# Designing an antibody against a penicillin-binding C-terminal domain

The target is a penicillin-binding C-terminal domain-containing protein from unclassified Elusimicrobiota, possibly just one domain of it. The site spans strands and loops, with an acidic loop, a hydrophobic patch and a basic stretch.

Target sequence: MLKLANRKTAPKTAAKTKTTAVLTPDYVVLDYPKNLEPITARHYAVRVGSCDCVGMDLSIDDQPWQPCRWAVGYWWFDWNNFAPGTHQLVARMHKSNGDYVLSKRRRCKVV

Starting antibody Fv: VH: EVQLQESGPSLVKPSQTLSLTCSVTGDSITVDSASWIRKFPGNKLEYMGYIFHDDDIDYHPSLKSRISITRDTSKNQHYLQLSSVTTEDTATYYCANSTLYYWGEGTLVTVSA VL: DIVLTQSPATLSVTPGDSVSLSCRASQSVGSDLHWYQQKSHESPRLLIKYASTLHSGIPSRFSGSGSGTDFTLSINSVETEDFGMYFCQQSDTDLFTFGGGTKLEIK

Folding the sequences together gives this model.
């Protein structure tokens, strides 16, 4: 019997029977920028989507982790002062138990 | 601050496997992702390959048949194995992060009978 | 493979001179071209990233220019600590390549 994962998706049916908890895998994903997205602006709001968690960090081009801010249902990082070229981003999600989960690498091109 | 340090034997006999360890300290993605580079006598640099935390791995085409890059995240270590070495593999070996912003000190490996 | 050709192979100068080092790519790398210094018995040190962006902690006498296939590293008023090897490196592909290097030496 698992539990732990909160039911991320709301049940569609009216609950009259006991619902078995569904394990939802922890996830963290860079919603923006999209993979290989051309970025033409000089400022970019990076958005990270995740399950419930206690913190979020971002690493750009393998630089030291910097904290994201929580707002409006997402984690955000205001990225600026970036050079033209190909960059890579990874998010680190912190769980309440002290562990962390890394997003896949996201690449983007600043033009 | 991120620091990387290579370790392993400095002398390897031809036909053996060269095995190196990269130890990483500091709070960085580099504990989960790394690159390996070597510098030959004569100052030629060769990018050998990389491993990312999500197991995206690739190798220089000339090395694919005999190279392996692996990691142990619980030890903050990355590993390089190069099989069937010859004297032409004599070089200084470096580990680095995936963007090459941070490099280890390098370790000279001599392949000699 | 993207081949990076650096010239000259050796550059002999007196401290205080200003110099330019060339890196030419066999195909366009956009701005994904970086410059490194390596002194004797040291690891490579990143100087310039993305063709022209000075890396943190690098003296302002270093600068970079170019895009596409032709790139230049400039050192304004060479100091004695600047002698050593200089390499360009491209990151337009996931498997990076390096130039052959330019040795900067005292005349």
């Amino acid at each position: 019997m698992l539990k732990l994962a909160n039911r991320k998706t709301a049940p569609k049916t009216a609950a009259k029977t006991k619902t078995t908890a569904v394990l939802t895998p922890d996830y963290v994903v860079l919603d923006y920028p999209k993979n290989l997205e051309p970025i033409t602006a000089r400022h970019y709001a990076v958005r990270v989507g995740s399950c419930d968690c206690v913190g979020m960090d971002l690493s750009i081009d393998d630089q030291p982790w910097q904290p994201c801010r929580w707002a409006v249902g997402y984690w955000w990082f205001d990225w600026n002062n970036f050079a033209p070229g190909t960059h890579q981003l990874v998010a680190r999600m912190h769980k309440s138990n002290g562990d962390y989960v890394l997003s896949k690498r996201r690449r983007c091109k600043v033009v | 601050e991120v620091q990387l340090q290579e370790s392993g034997p400095s002398l390897v006999k031809p036909s053996q496997t060269l095995s190196l360890t990269c130890s990483v300290t500091g709070d960085s993605i580099t504990v989960d992702s790394a690159s390996w580079i070597r510098k030959f006598p004569g100052n030629k640099l060769e990018y050998m390959g990389y491993i990312f935390h999500d197991d995206d791995i690739d190798y220089h085409p000339s090395l694919k048949s005999r190279i392996s890059i692996t990691r142990d995240t619980s030890k903050n270590q990355h590993y390089l194995q190069l099989s069937s070495v010859t004297t032409e593999d004599t070089a200084t070996y470096y580990c680095a992060n995936s963007t090459l912003y941070y490099w280890g000190e390098g370790t000279l490996v001599t392949v000699s009978a | 493979d993207i081949v990076l050709t650096q010239s000259p192979a050796t550059l002999s100068v007196t401290p205080g001179d200003s110099v330019s080092l060339s890196c030419r790519a066999s195909q366009s790398v956009g701005s994904d071209l970086h410059w490194y210094q390596q002194k004797s018995h040291e690891s490579p040190r990143l100087l310039i990233k993305y063709a022209s962006t000075l890396h943190s902690g690098i003296p302002s006498r270093f600068s970079g220019s170019g895009s596409g296939t032709d790139f230049t590293l400039s050192i304004n008023s060479v100091e004695t600590e600047d002698f050593g090897m200089y390499f360009c490196q491209q990151s337009d592909t996931d498997l990076f390549t390096f130039g052959g290097g330019t040795k900067l030496e005292i005349k």

All structures and outcomes here reflect a computational prediction of the interface, not a laboratory measurement. Numbering is sequential along each chain. Antibody residues are marked heavy-chain or light-chain, and unmarked residues are the target's. Each variant is compared with the parent sequence, the best design so far, and its mutations carry forward only where stated.

## CDR-H1 and the light-chain loops

Q: Heavy-chain T30 grazes D62, and heavy-chain F52 rests against Q88 and R105. What does heavy-chain T30I + F52Y do?

A: Predicted affinity is about unchanged. The tyrosine hydrogen-bonds to D62 and Q88, but heavy-chain D32 loses Y100 and L102, so gains and losses may cancel.

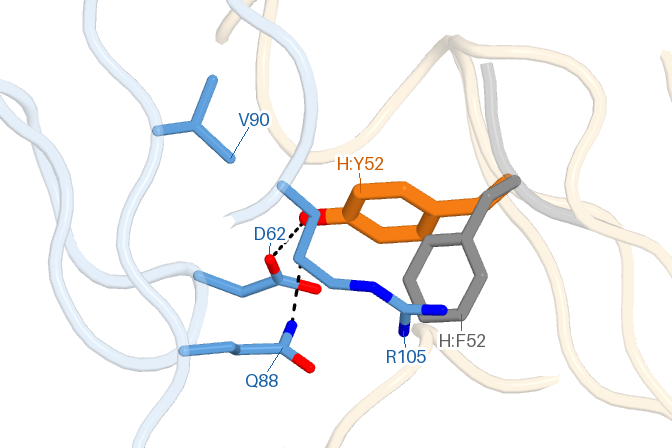
Heavy-chain F52Y near D62, Q88, V90 and R105, with the old side chain (gray) overlaid on the new pose, the new one orange and the target blue. These views use one predicted model apiece and draw its polar contacts as dashes; the text follows the consensus of the predictions, so the two can differ.

Q: Heavy-chain S28 brushes D62 and W65, while light-chain D92 forms a salt bridge with K109. How does heavy-chain S28P + light-chain D92E fare?

A: It is predicted to bind better and becomes the parent sequence. Glutamate keeps the bridge, proline skims W65 and R92, and heavy-chain D54 meets K104, although heavy-chain D27 loses its bridge to R92. A stiffer loop or a longer acidic side chain may help, but neither is tested alone.

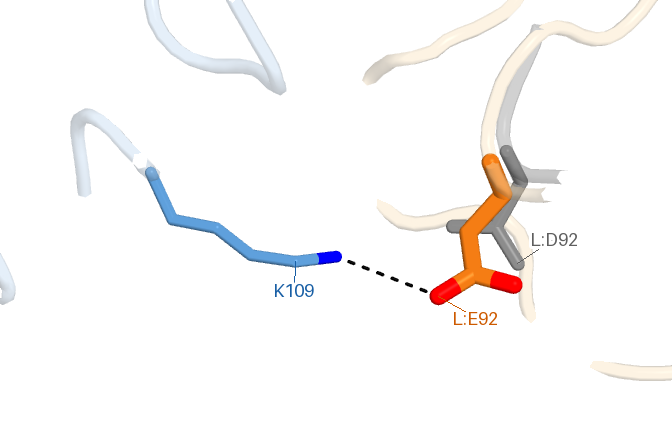
Light-chain D92E beside K109.

Q: Heavy-chain I29 lies against D62 and W65, heavy-chain S33 grazes D62, and light-chain D32 hydrogen-bonds to T86. What follows from heavy-chain I29V + S33W + light-chain D32Y?

A: A large predicted loss, with no reliable placement of the antibody. Bulky rings may not fit here, but there are no contacts to confirm this.

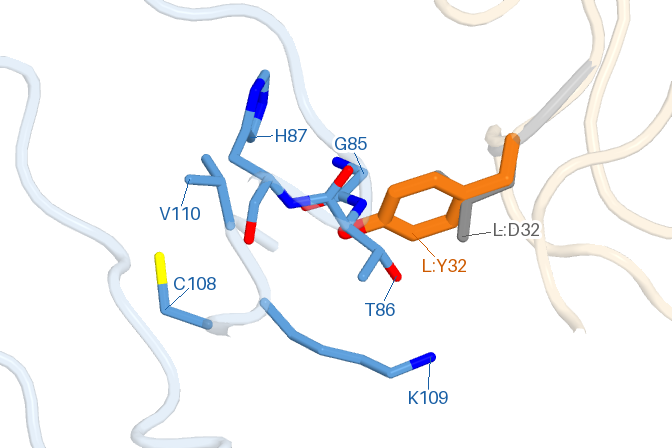
Light-chain D32Y, overlaid on the parent's pose, near G85, T86 and H87.

Q: Heavy-chain T30 skims D62, and light-chain S31 sits against P84. What about heavy-chain T30I + light-chain S31G?

A: The predicted effect is neutral. Isoleucine only brushes D62, glycine just reaches P84, and heavy-chain Y102 loses its hydrogen bond to Q63. Close contact with P84 seems dispensable.

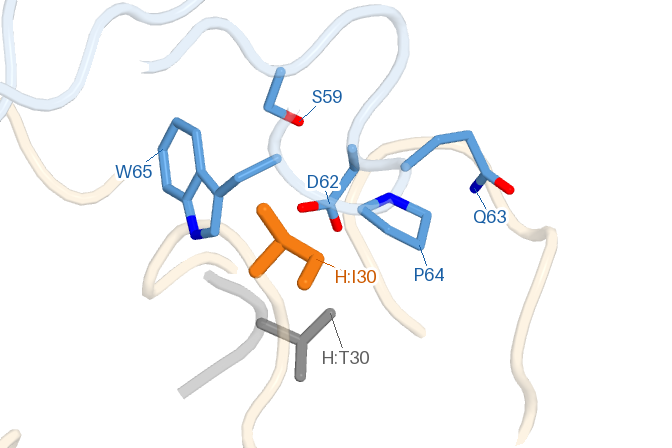
Heavy-chain T30I near S59, D62 and W65.

## The strand surface and its edges

Q: Heavy-chain F52 leans on Q88 and R105, while heavy-chain A34 and light-chain H55 have no stable target partner. How does heavy-chain A34W + F52S + light-chain H55F compare?

A: It underperforms badly in silico. Neither serine nor tryptophan engages the target, and the new phenylalanine only grazes Q63. Removing the ring from Q88 and R105 probably contributes, and tryptophan may crowd the antibody's interior.

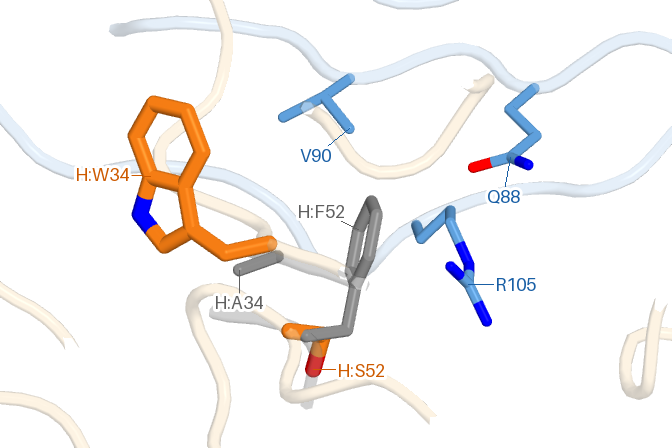
Heavy-chain F52S and A34W with Q88, V90 and R105.

Q: Light-chain D32 hydrogen-bonds to the backbone and side chain of T86, and light-chain D94 pairs with R105 and R107. What does light-chain D32G + D94Y do?

A: Predicted affinity decreases sharply. Glycine merely brushes P84 and G85, and tyrosine lies against R107. Such packing apparently cannot replace the hydrogen bonds and salt bridges.

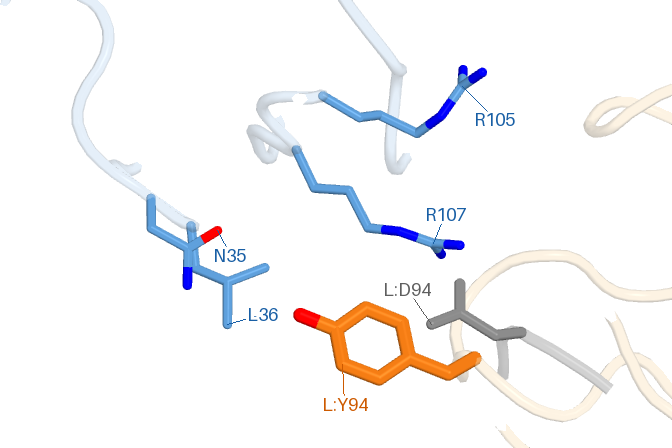
Light-chain D94Y near R105 and R107.

Q: Heavy-chain S98 hydrogen-bonds to D62 and Q88, and heavy-chain T99 to the D61 backbone. Light-chain Y50 covers A83 and G85 through H87, and hydrogen-bonds to D61. What comes of heavy-chain S98A + T99Y + light-chain Y50R?

A: The variant is predicted to bind far worse. Arginine bridges to D61 but covers less surface, alanine makes no lasting contact, and the new tyrosine packs without the backbone bond. The added charge pair seems too little compensation.

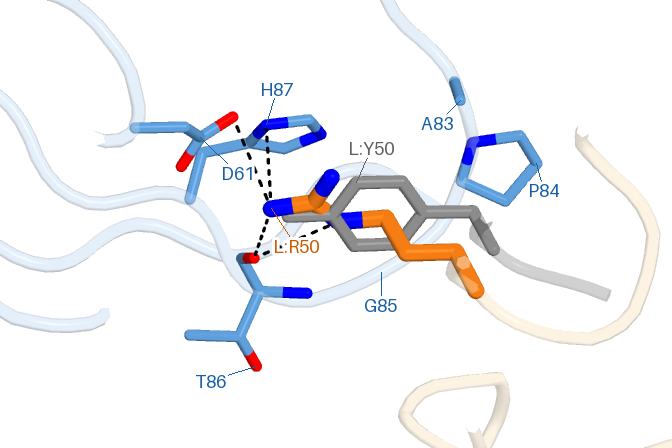
Light-chain Y50R with D61 and A83 through H87.

Q: Heavy-chain H53 touches V90 and L102 and hydrogen-bonds to the S103 backbone. Heavy-chain T99 contacts D61 and Q88, and light-chain S31 meets P84. How does heavy-chain H53P + T99S + light-chain S31N fare?

A: The predicted effect is negative. Proline only skims L102, serine keeps D61 but loses Q88, and asparagine stays on P84. The thinner heavy-chain contacts are the likelier cause.

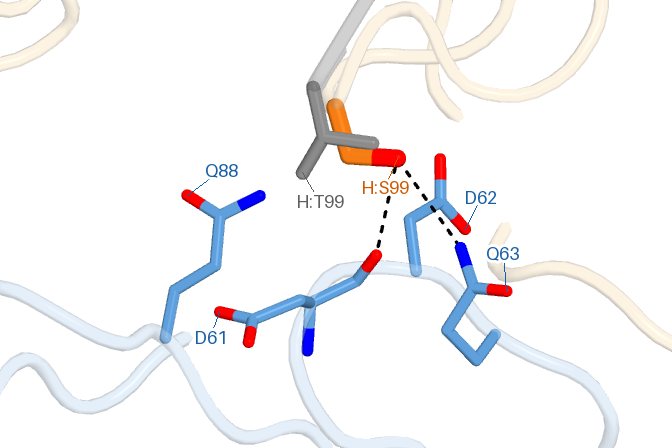
Heavy-chain T99S near D61, D62 and Q88.

## CDR-H3 and its neighbors

Q: Heavy-chain N97 and heavy-chain Y102 hydrogen-bond to D62 and Q63 respectively, while heavy-chain D27 now lacks a stable partner. What does heavy-chain D27P + N97D + Y102L do?

A: It gives a predicted loss, and the antibody shifts. The new aspartate sits near D62, suggesting repulsion between like charges. Neither proline nor leucine engages the target, and heavy-chain T99 loses its bond to D61.

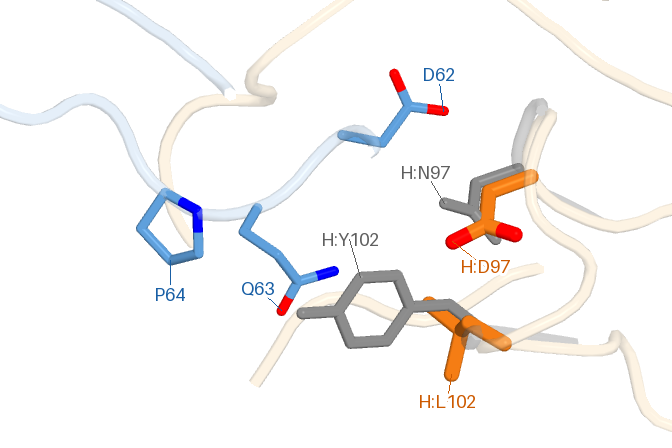
Heavy-chain N97D and Y102L with D62, Q63 and P64.

Q: Neither light-chain V29 nor light-chain F96 consistently touches the target. What about light-chain V29I + F96W?

A: Predicted affinity decreases. Both positions stay off the target, and heavy-chain Y50 gains a hydrogen bond to R105. The contacts do not explain this result.

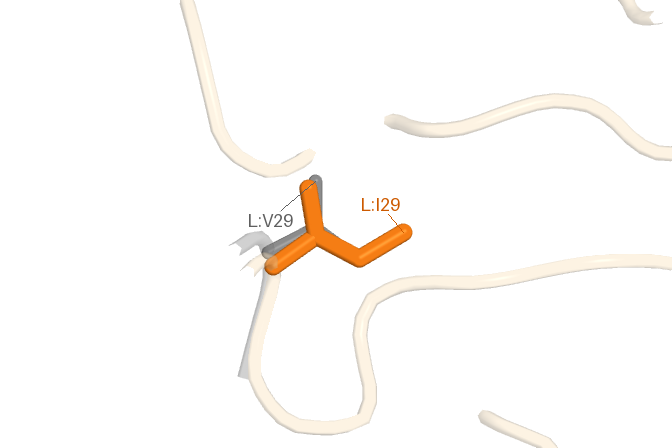
Light-chain V29I, with no target residue close enough to draw.

Q: Heavy-chain F52 rests on Q88 and R105, and light-chain S31 on P84. How does heavy-chain F52Y + light-chain S31G compare?

A: It roughly matches the parent sequence in silico. Tyrosine keeps the packing and hydrogen-bonds to both partners, while glycine grazes P84. The ring seems to matter more than the hydroxyl.

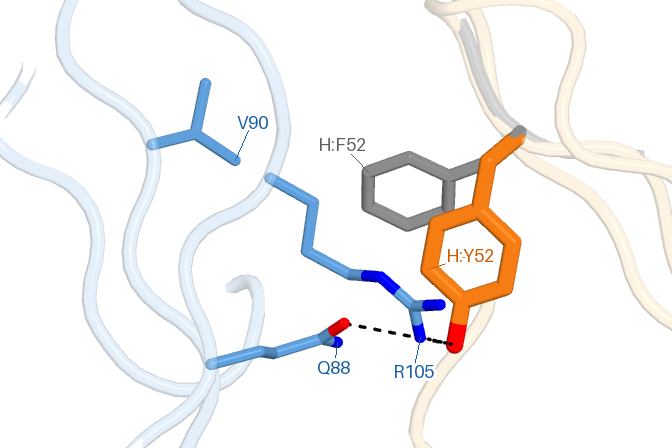
Heavy-chain F52Y beside Q88, V90 and R105.

Q: Heavy-chain N97 hydrogen-bonds to D62, and light-chain Y50 to D61, H87 and the T86 backbone. What follows from heavy-chain N97S + light-chain Y50H?

A: This variant is predicted to bind worse. Serine scarcely reaches D62, and histidine retains much of the packing but none of those bonds. Heavy-chain T99 switches its hydrogen bonding from D61 to D62, apparently without making up the difference.

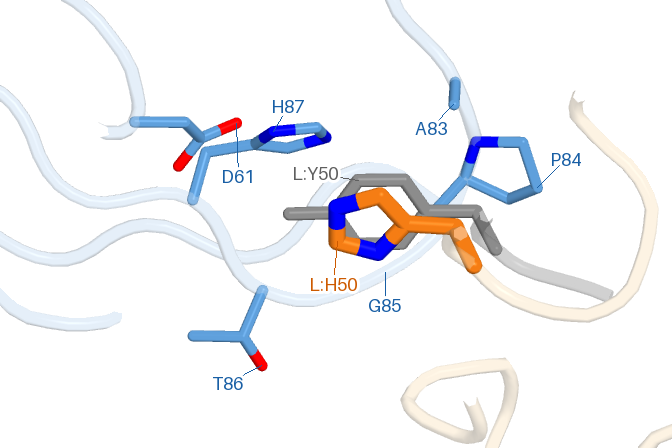
Light-chain Y50H with D61 and A83 through H87.

## CDR-H2 and the surrounding loops

Q: Heavy-chain D54 touches K104 and hydrogen-bonds to the R105 backbone, whereas heavy-chain D27 has no lasting contact. What does heavy-chain D27Q + D54T do?

A: The predicted effect is strongly negative, and no dependable binding geometry emerges. Removing an acid beside the basic stretch is a plausible but unconfirmed cause.

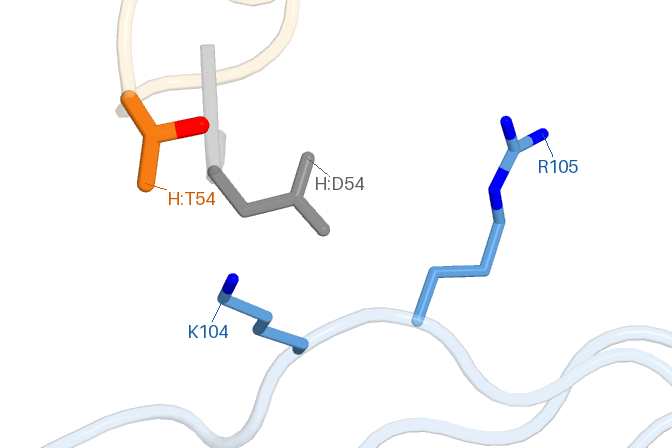
Heavy-chain D54T, overlaid on the parent's pose, near K104 and R105.

Q: Heavy-chain F52 lies against Q88 and R105, and light-chain T53 brushes A83. How does heavy-chain F52S + light-chain T53R fare?

A: It underperforms in silico. Arginine rests on A83 and hydrogen-bonds to the N81 backbone, but serine only grazes R105. Losing the ring probably outweighs the new contacts.

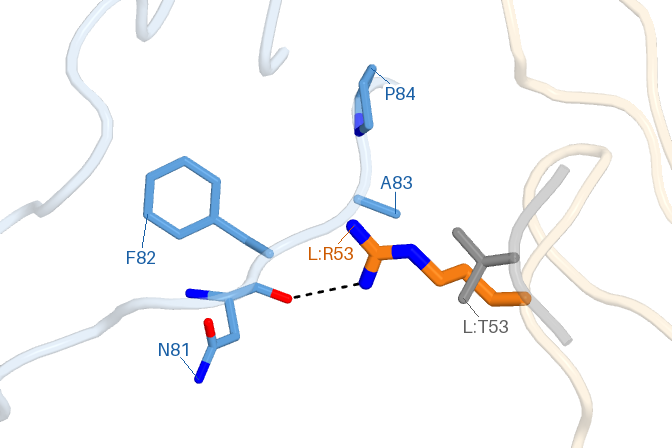
Light-chain T53R beside N81 through P84.

Q: Heavy-chain S33 skims D62, heavy-chain H53 contacts V90, L102 and S103, and heavy-chain T99 hydrogen-bonds to the D61 backbone. What comes of heavy-chain S33N + H53I + T99D?

A: Predicted affinity decreases steeply. Asparagine bonds to D62, and isoleucine covers W65, V90 and L102 but loses the S103 bond. Aspartate bonds to Q88 yet sits near D61 and D62, making charge repulsion a likely contributor.

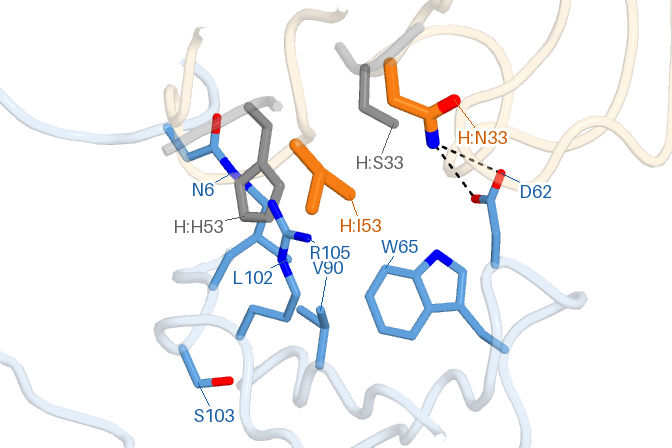
Heavy-chain H53I and S33N with D62, W65, V90, L102 and S103.

Q: Heavy-chain F52 meets Q88 and R105, heavy-chain N97 hydrogen-bonds to D62, and light-chain S31 touches P84. What about heavy-chain F52S + N97K + light-chain S31F?

A: The predicted loss is large, and the antibody moves. Phenylalanine lies on P84, but serine and lysine find no stable partner, and heavy-chain D56 loses its bridge to R105. Opposite charge alone seems insufficient to engage the acidic loop.

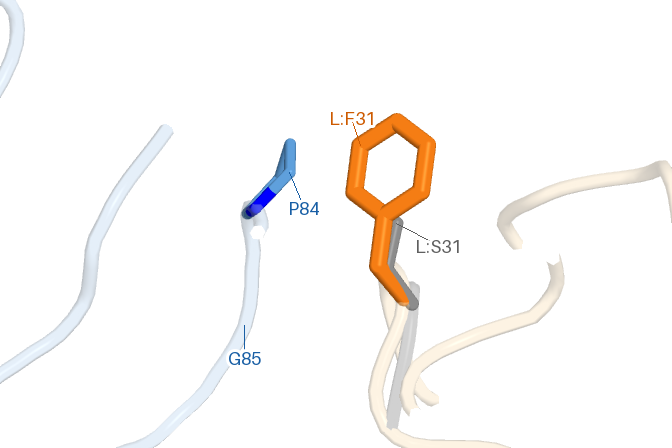
Light-chain S31F near P84 and G85.

Q: Heavy-chain D56 pairs with R105, heavy-chain S98 hydrogen-bonds to D62 and Q88, and light-chain Y50 spans A83 and G85 through H87. How does heavy-chain D56L + S98N + light-chain Y50R compare?

A: It is predicted to bind much worse. Asparagine keeps the hydrogen bonds and arginine bridges to D61, but leucine only brushes R105. The missing R105 bridge and arginine's failure to hold A83 and T86 may both contribute.

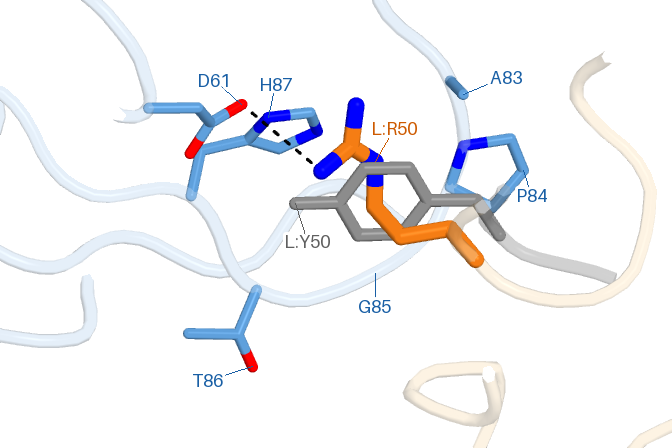
Light-chain Y50R near D61, A83, G85, T86 and H87.

Q: Heavy-chain P28 grazes W65 and R92, heavy-chain T30 brushes D62, and heavy-chain D32 skims Y100 and L102. What does heavy-chain P28S + T30I + D32G do?

A: It outperforms the parent sequence in silico and replaces it. Isoleucine settles against S59, D62, W65 and V90, and its backbone hydrogen-bonds to D62. Serine meets P64, glycine stays off the target, and heavy-chain I29 gives up W65. Earlier variants containing heavy-chain T30I show no predicted gain, so the neighboring mutations may let the loop bring isoleucine onto the hydrophobic patch.

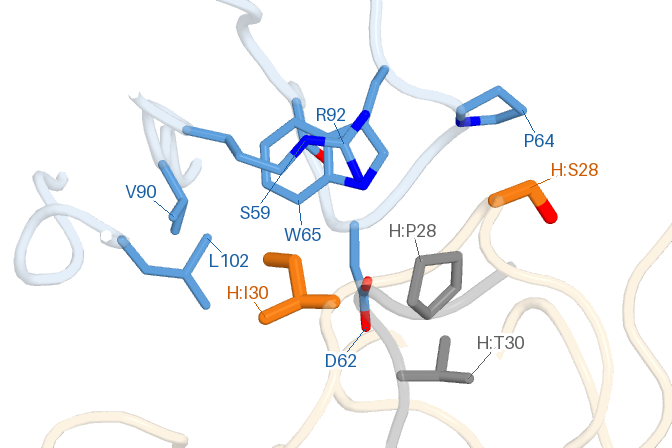
Heavy-chain T30I and P28S with S59, D62, P64, W65 and V90.

## The whole interface

The best design overall carries heavy-chain T30I + D32G + light-chain D92E, with heavy-chain S28 restored. It is predicted to bind better than the start, and its interface is modelled with confidence.

Final sequence: VH: EVQLQESGPSLVKPSQTLSLTCSVTGDSIIVGSASWIRKFPGNKLEYMGYIFHDDDIDYHPSLKSRISITRDTSKNQHYLQLSSVTTEDTATYYCANSTLYYWGEGTLVTVSA VL: DIVLTQSPATLSVTPGDSVSLSCRASQSVGSDLHWYQQKSHESPRLLIKYASTLHSGIPSRFSGSGSGTDFTLSINSVETEDFGMYFCQQSETDLFTFGGGTKLEIK

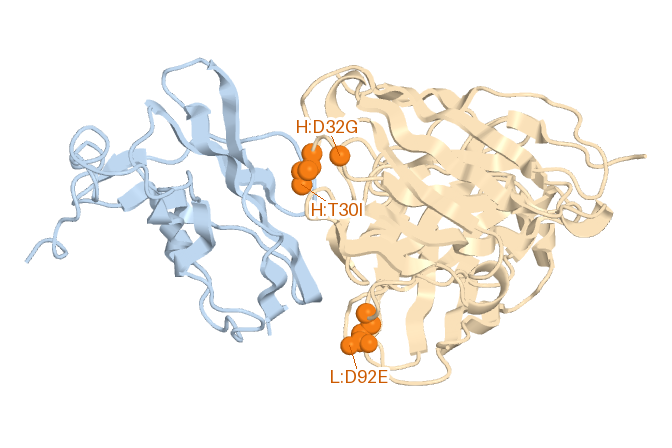
The final complex, with the target pale blue, the antibody pale orange and side chains that differ from the start as orange spheres.

At the acidic loop and nearby Q88, the predictions favor neutral hydrogen-bonding side chains: heavy-chain N97, S98 and T99. On the hydrophobic patch, they favor heavy-chain I30, accompanied by heavy-chain S28 and G32, and heavy-chain H53, which also bonds to the S103 backbone.

Along the strands, they favor phenylalanine or tyrosine at heavy-chain position 52, with light-chain Y50 and light-chain D32 holding T86. The basic stretch suits acids: heavy-chain D54 and D56, and light-chain D94. Light-chain E92 is retained, though its K109 bridge is not among the final contacts, and light-chain position 31 appears to tolerate glycine.

The predictions disfavor variants that place acids beside D61 and D62, remove the acids facing R105 and R107, or give up aromatic packing and hydrogen bonds along the strands. Because every variant combines mutations, each single-position preference remains an inference.